The starting design is a nanobody directed at a DUF6941 family protein from Listeria.

Target sequence: MTRIASFVCCLALNQDDNQIKIVNPINTVKLKRLPNNFSFIINFTLVDFDANTENLLKVTIKDPSDKIVFDSGELPYPKGYINDNKTTNSINIALNLSNLMIESFGEYNIFIKSHEKQIDSFPLYFEEDGSYEQ

Starting nanobody: EVQLVESGGGLVQAGGSLRLSCAASGFTGRYLGTTWYRQAPGKEREWVAAIYSDGSTGYADSVKGRFTISRDNSKNTVYLQMNSLKPEDTAVYYCNVRTELRPWLTLGYWGQGTQVTVSS

Structure prediction before any mutation:
Amino acid sequence: MTRIASFVCCLALNQDDNQIKIVNPINTVKLKRLPNNFSFIINFTLVDFDANTENLLKVTIKDPSDKIVFDSGELPYPKGYINDNKTTNSINIALNLSNLMIESFGEYNIFIKSHEKQIDSFPLYFEEDGSYEQ
Amino acid sequence: EVQLVESGGGLVQAGGSLRLSCAASGFTGRYLGTTWYRQAPGKEREWVAAIYSDGSTGYADSVKGRFTISRDNSKNTVYLQMNSLKPEDTAVYYCNVRTELRPWLTLGYWGQGTQVTVSS
């Protein structure tokens, strides 16, 4: 039964002394003006998937009006060990999104699908930076 | 079909040696590197050693000087030579192979693990 583990949006994956570290995890992004471009990383692990039937992954992002602003297309992902009696498979997935166009403030939703079924969705918020109001 | 086969684990006396293998096949995308992790019962999984596509390597402080990671590019196999083994090296050892499928997409594949047991 496919599940998402360790989902995080972050600003970078830092390679520090042969380690990969999540840098600046984010849930809310403040922007001074729109339109704007924003770069970030979506990192998660797929776990407990059926290697024989699940072979396509799709990641989409919708803005507050449900308009698609990012679509990975269908991506093949590896089948697990077929000759092992264990059915648990896991794969870490990191998407580096460069210059995503942000045209509205509000709740954006990141959707993860496997084999045409939505596994889960995660919010990311873009809000107006009110500091310049002063 | 993508496969990772870890092998070479077993029971060894303290001071002994083992060589772990992580054989990879069926991968698509550009190879980025292979990392060995280990997990002892009741503990979190910890980083042990890594080798990258450019041949550079890194080691956790607890294994420096005792463990050596290497890659046979012709066989797509990464080895972890473990010398001077200690009881605290007892764990299940996992390899993780990273590839770049798109410039914006990295995949990290986990093996099923191989048990290493070091008796005192």
């Amino acid at each position: 039964m496919t599940r998402i583990a360790s989902f995080v949006c972050c600003l970078a994956l830092n390679q520090d002394d042969n380690q990969i570290k999540i840098v600046n995890p984010i849930n809310t992004v403040k922007l001074k003006r729109l339109p704007n471009n924003f770069s970030f990383i979506i990192n998660f692990t797929l776990v407990d998937f059926d290697a024989n039937t699940e072979n396509l992954l799709k990641v989409t992002i919708k803005d507050p009006s449900d308009k698609i602003v990012f679509d990975s297309g269908e991506l093949p992902y590896p089948k697990g060990y077929i000759n092992d009696n264990k059915t648990t498979n896991s794969i870490n997935i990191a998407l580096n999104l460069s210059n995503l166009m942000i045209e509205s403030f509000g709740e954006y939703n990141i959707f993860i699908k496997s084999h045409e079924k939505q596994i889960d969705s995660f919010p990311l918020y873009f809000e107006e930076d009110g500091s310049y109001e002063q | 079909e993508v496969q990772l086969v870890e092998s070479g684990g077993g029971l060894v006396q303290a001071g002994g040696s083992l060589r772990l293998s992580c054989a990879a096949s069926g991968f698509t995308g550009r190879y980025l590197g292979t990392t060995w992790y280990r997990q002892a019962p009741g503990k979190e999984r910890e980083w042990v050693a890594a080798i990258y596509s450019d041949g550079s390597t890194g080691y956790a402080d607890s294994v420096k000087g005792r463990f050596t990671i290497s890659r046979d590019n012709s066989k797509n196999t990464v080895y972890l030579q473990m010398n001077s083994l200690k009881p605290e090296d007892t764990a299940v050892y996992y390899c993780n192979v990273r590839t770049e499928l798109r410039p914006w997409l990295t995949l990290g594949y986990w093996g099923q693990g191989t048990q290493v047991t070091v008796s005192s």

Residues are numbered sequentially along each chain, not by an antibody scheme. The nanobody's CDR3 runs alongside a target strand, with W104, T106 and G108 forming backbone hydrogen bonds to target N96, A94 and N92. Binder L105, L107 and Y109 cover a hydrophobic surface made of target L75, P78, I91, I93 and L95. Binder W47 and Y52 meet the target loop from Q15 to I20, while framework L4 and Q112 rest against target Y81.

All structures here are computer models, and the effects on binding are predicted from them, not measured.

## Mutant 1: T106Y

Binder T106 pairs with target A94 through its backbone. Tyrosine here is predicted to weaken binding. The mutant has no reliable pose, so there are no contacts to explain the loss, and the starting design stays.

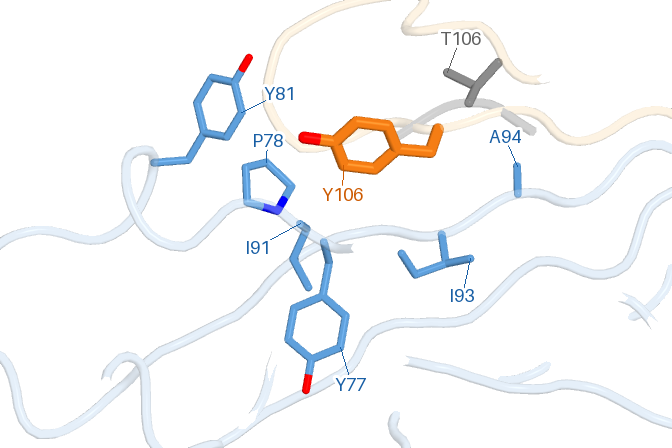
T106Y near target I91, I93 and A94, with the old side chain gray, the new one orange and target residues blue. Dashes in these pictures mark polar contacts in a single prediction; the description keeps to bonds found in a majority of the models.

## Mutant 2: L107F

Binder L107 lies against target I91 and I93. Predicted binding weakens with phenylalanine, and the substitution is dropped. No dependable pose emerges; both residues are hydrophobic, but a rigid ring may fit this surface less well than a branched chain.

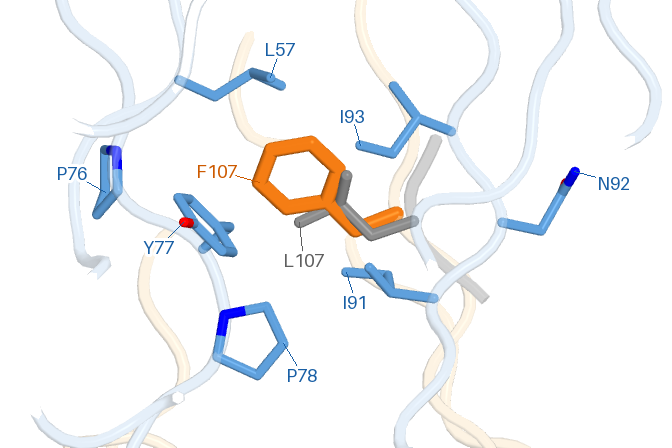
L107F beside target Y77, P78, I91 and I93.

## Mutant 3: L105Y

Binder L105 touches target L75 and L95. Replacing it with tyrosine is predicted to strengthen binding greatly, making this the best design so far.

Y105 keeps both contacts, adds target P76 and I93, and hydrogen-bonds to the P76 backbone. Tyrosine probably suits the site because its ring covers nonpolar side chains while its hydroxyl reaches a polar backbone group. The pose also shifts: binder V2 and L4 gain backbone bonds with target I82, while binder W104 loses contact with target S72 and L95.

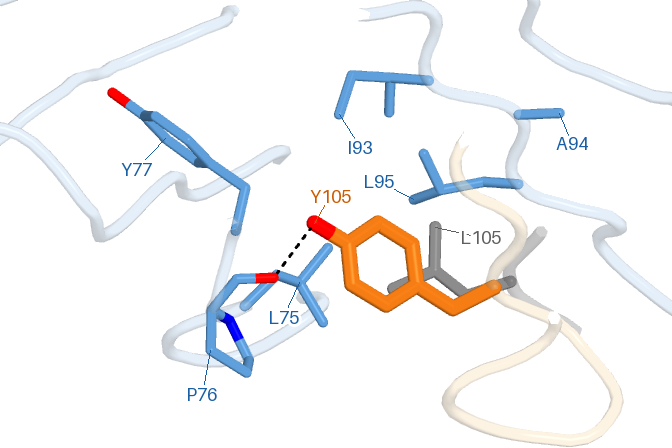
L105Y among target L75, P76, I93 and L95.

## Mutant 4: Y59D

In the binder's CDR2, Y59 only grazes target N18. Aspartate leaves predicted binding about the same and is not kept. Its contact with N18 is equally faint, which suggests that this position contributes little to the interface.

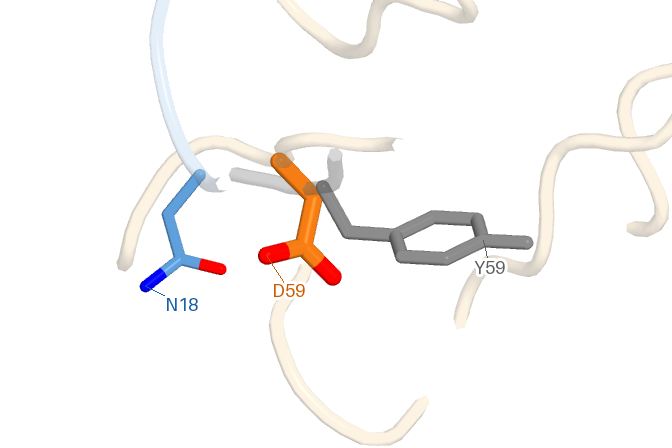
Y59D next to target N18.

## Mutant 5: R98F/L107A/G108P

Binder R98 brushes target I20, binder L107 now contacts target Y77, P78 and I91, and binder G108 pairs with the backbone of target N92. Together the substitutions are predicted to weaken binding sharply, and none is kept.

There is no trustworthy pose to inspect. Proline lacks the amide hydrogen used in strand pairing, and alanine offers less hydrophobic surface than leucine, but the loss cannot be assigned to any one change.

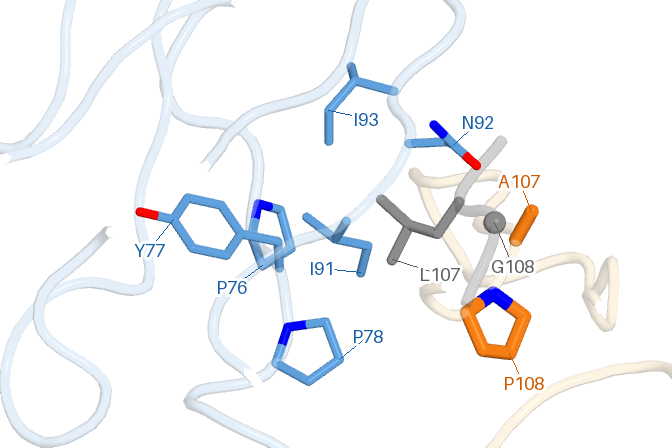
L107A and G108P laid onto the earlier design's pose, near target Y77, P78, I91 and N92.

## Mutant 6: Y31F/T106Y/G108R

Binder Y31, in CDR1, has no stable target contact, while T106 and G108 make backbone bonds with target A94 and N92. This combination is predicted to strengthen binding by a large margin and becomes the best design so far.

The pose shifts, but both backbone pairings survive. Binder Y106 adds contact with target N96, and binder R108 reaches target N18 and I20, hydrogen-bonding to the N18 backbone. Binder F31 still has no steady partner. The added side-chain contacts plausibly help, though no substitution can be credited alone. T106Y was unfavorable by itself in the starting design, so either its effect depends on context or the other changes outweigh it.

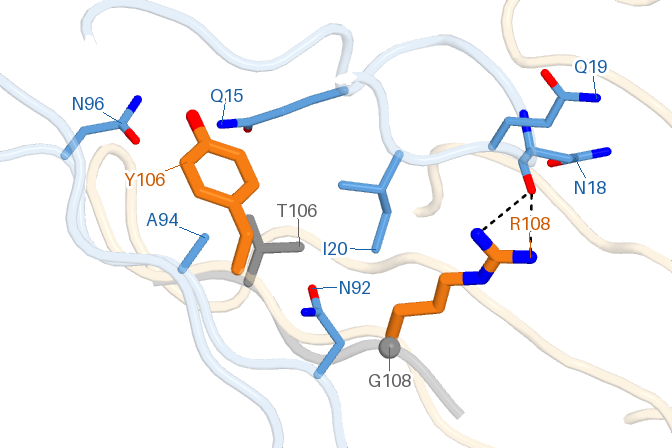
G108R and T106Y with target N18, I20, N92, A94 and N96.

## Mutant 7: R108V

Binder R108 links target N92 in the strand to N18 and I20 in the loop. Valine is predicted to weaken binding, so arginine stays. The mutant adopts a different pose, with V108 pairing to target A94 and N96 instead. Arginine's reach into the loop may favor the earlier alignment of the strands.

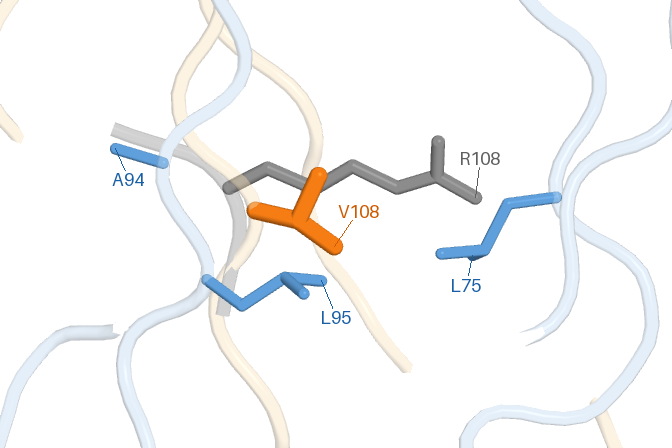
R108V near target L75, A94 and L95, with the old binder laid onto the new pose.

## Mutant 8: T99V

Binder T99 lies in CDR3 and makes no lasting contact with the target. Valine, which trades a hydroxyl for a methyl group, is predicted to strengthen binding and is carried forward into the best design so far.

V99 has no steady contact either, but binder V2, W47 and R98 gain contacts with target P76, N18 and D16, respectively. The benefit is probably indirect, perhaps through the shape of CDR3.

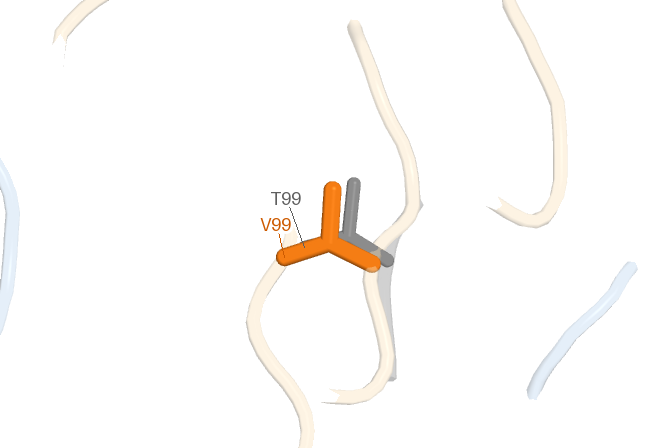
T99V, with no target residue close enough to be drawn.

## Mutant 9: L107S

Binder L107 now sits against target Y77 and I93. With serine, predicted binding is much weaker, and leucine is retained. The model finds no convincing pose. A small polar side chain would presumably leave this hydrophobic patch poorly covered.

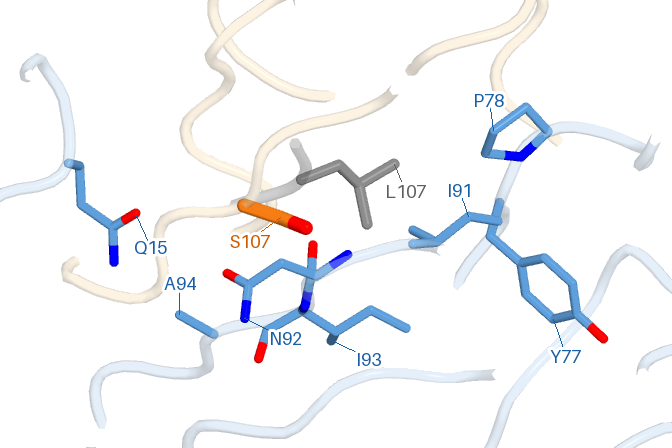
L107S laid onto the earlier design's pose, beside target Y77, I91 and I93.

## Mutant 10: Y105A

Binder Y105 contacts target L75, P76, I93 and L95 and bonds to the P76 backbone. Cutting it back to alanine is predicted to weaken binding severely, so the ring stays. Of those partners, A105 retains only L75. New contacts elsewhere, such as binder F27 on target P78, apparently cannot replace the lost packing and hydrogen bond.

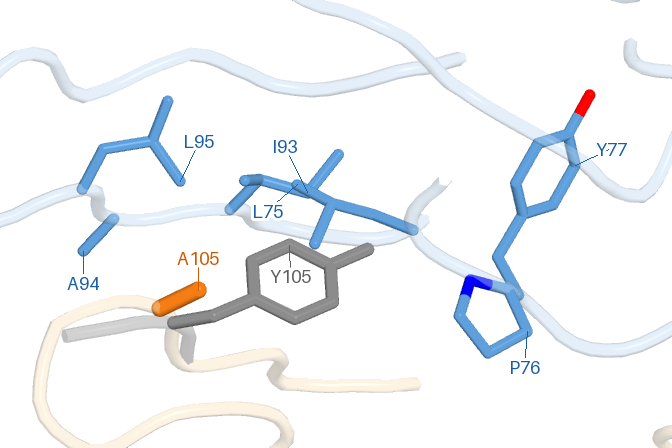
Y105A facing target L75, P76, I93 and L95.

## Mutant 11: T35H

In the binder's CDR1, T35 hydrogen-bonds to target N18. Histidine is predicted to weaken binding and is set aside.

H35 touches target D17 and N18 and bonds to the D16 backbone. However, binder R98 loses its packing against D16, and binder R45 its bond to target T87. The larger ring may win its own contacts at the expense of others.

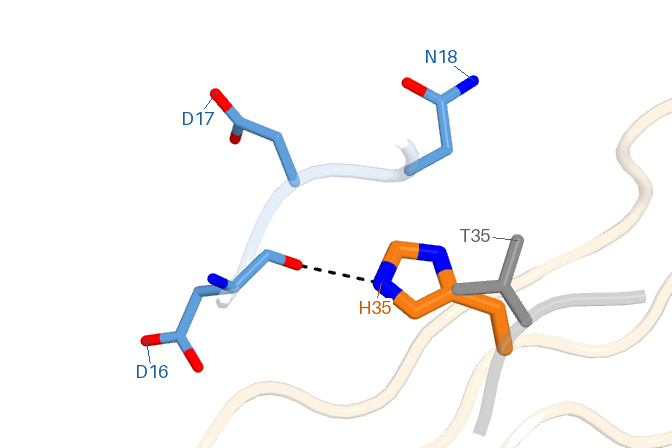
T35H beside target D16, D17 and N18.

## Mutant 12: R102G

Binder R102, in CDR3, only skims target E74, L75 and P76. The change to glycine is predicted to weaken binding greatly and is discarded.

G102 has no stable contact, and hydrogen bonds from binder T35, R45 and S53 to target N18, T87 and D16 disappear. Arginine's faint contacts do not explain so large an effect; glycine may make CDR3 too flexible.

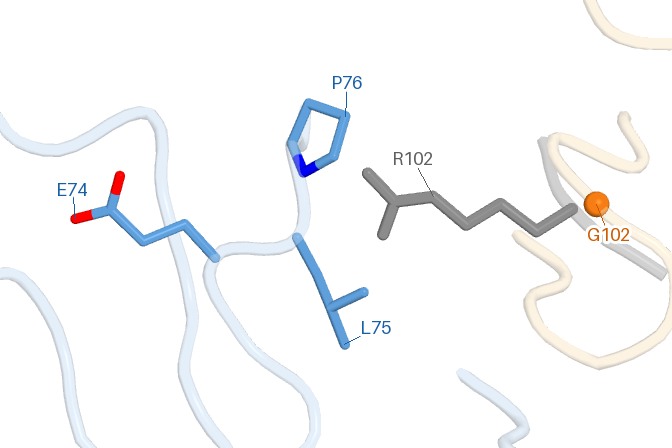
R102G near target E74, L75 and P76.

## Mutant 13: L107E

This substitution puts a negative charge where binder L107 meets target Y77 and I93. Predicted binding falls steeply, and leucine again stays. No pose is reliable, but burying a carboxylate against a largely nonpolar surface would probably be costly.

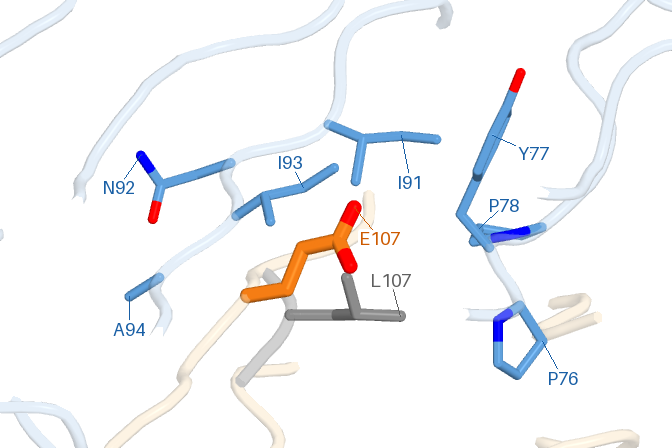
L107E laid onto the earlier design's pose, near target Y77, P78 and I93.

## Mutant 14: Y109T

Binder Y109 rests on target P78 and I91. Threonine is predicted to weaken binding and is not adopted. It touches the same residues, though probably over less area than the ring. Binder T35, R45 and S53 also lose their bonds to target N18, T87 and D16, which may add to the cost.

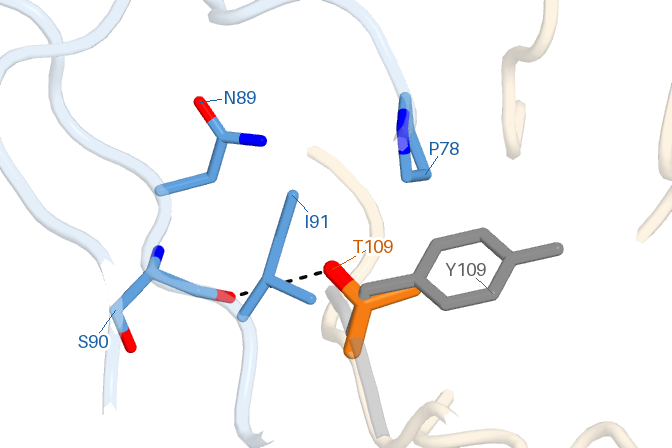
Y109T against target P78 and I91.

## Mutant 15: R108L

In the best design so far, binder R108 hydrogen-bonds to the backbones of target N14 and D17, touches I20 and N92, and pairs with the N92 backbone. Binding is predicted to weaken with leucine, which is rejected.

In a shifted pose, L108 preserves the I20 and N92 contacts. Its side chain cannot donate hydrogen bonds to the target loop, a likely source of the loss.

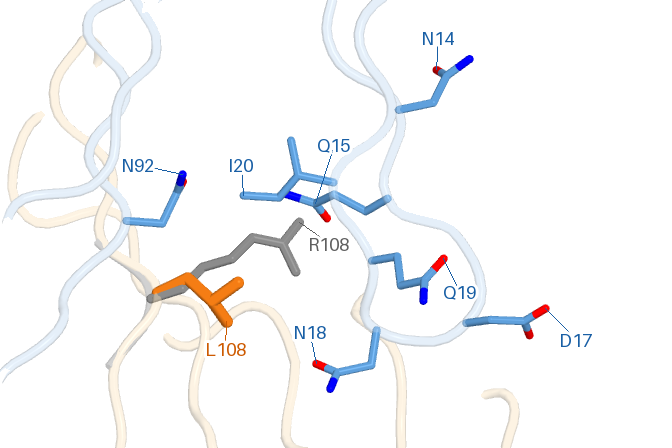
R108L among target N14, D17, I20 and N92.

## Mutant 16: R108N

Here a shorter polar residue replaces binder R108, which spans from target N92 to N14, D17 and I20. Asparagine is also predicted to weaken binding, leaving arginine in place. N108 keeps the I20 contact and the N92 backbone pairing but seems too short to bond with the loop backbone.

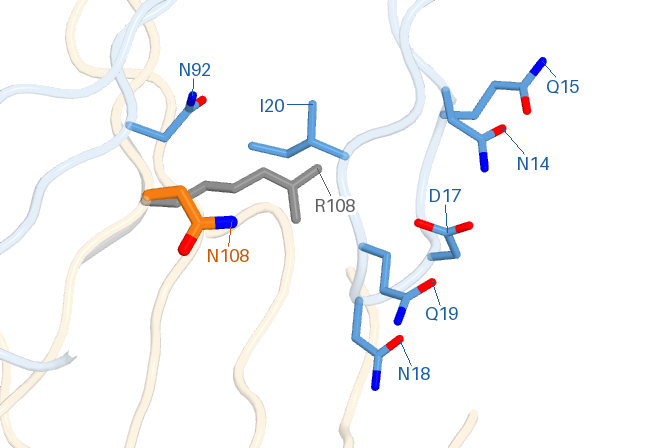
R108N with target N14, D17, I20 and N92.

## Mutant 17: Y52H/S53I/Y105F

Binder Y52 lies against target D16, D17 and N18 and hydrogen-bonds to N18. Binder S53 bonds to target D16, and binder Y105 covers the hydrophobic patch while bonding to the backbone of target P76. The three substitutions are predicted to weaken binding greatly and are not kept.

Neither H52 nor I53 holds a steady contact. Binder F105 touches target L57, L75, I93 and L95 but has no hydroxyl for P76. Lost hydrogen bonds at both sites are a plausible cause, although their shares cannot be separated.

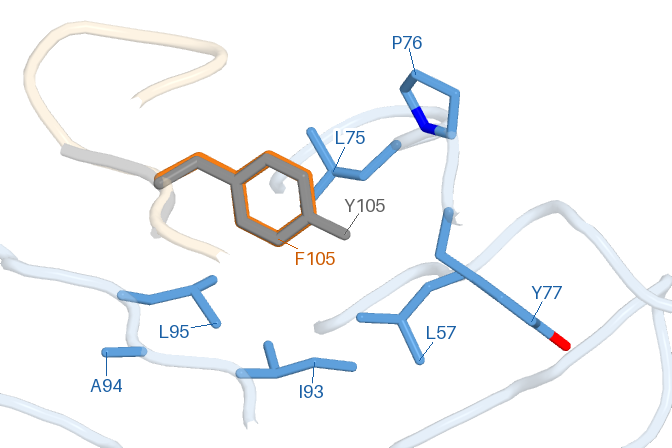
Y105F among target L57, L75, P76, I93 and L95.

## The final design and what the target favors

The best design overall is mutant 8, which carries Y31F/T99V/L105Y/T106Y/G108R. It is predicted to bind far more strongly than the starting nanobody, and its interface is modelled with confidence.

Final sequence: EVQLVESGGGLVQAGGSLRLSCAASGFTGRFLGTTWYRQAPGKEREWVAAIYSDGSTGYADSVKGRFTISRDNSKNTVYLQMNSLKPEDTAVYYCNVRVELRPWYYLRYWGQGTQVTVSS

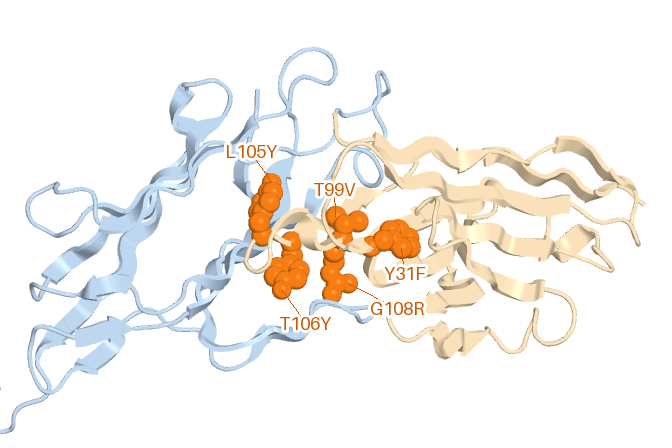
The final complex, with the target pale blue, the binder pale orange and side chains that differ from the start as orange spheres.

The predictions favor a CDR3 that pairs with target N96, A94 and N92 through the backbone of binder positions 104, 106 and 108. Toward the target's hydrophobic surface, they favor tyrosine at 105 for packing and a hydrogen bond, leucine at 107 for a medium-sized nonpolar fit, and tyrosine over threonine at 109.

Toward the largely polar stretch from target N14 to I20, they favor hydrogen-bonding side chains: a long arginine at binder 108, supported by T35, Y52 and S53, with binder R98 forming a salt bridge to target D16. Binder V99 and R102 are also preferred, despite having little direct contact.

The predictions disfavor small, charged or aromatic replacements at binder 107, shorter side chains at 105, 108 and 109, histidine at 35 and glycine at 102. Proline in the paired strand and loss of the CDR2 hydroxyls also look risky, though both appear only in combined substitutions.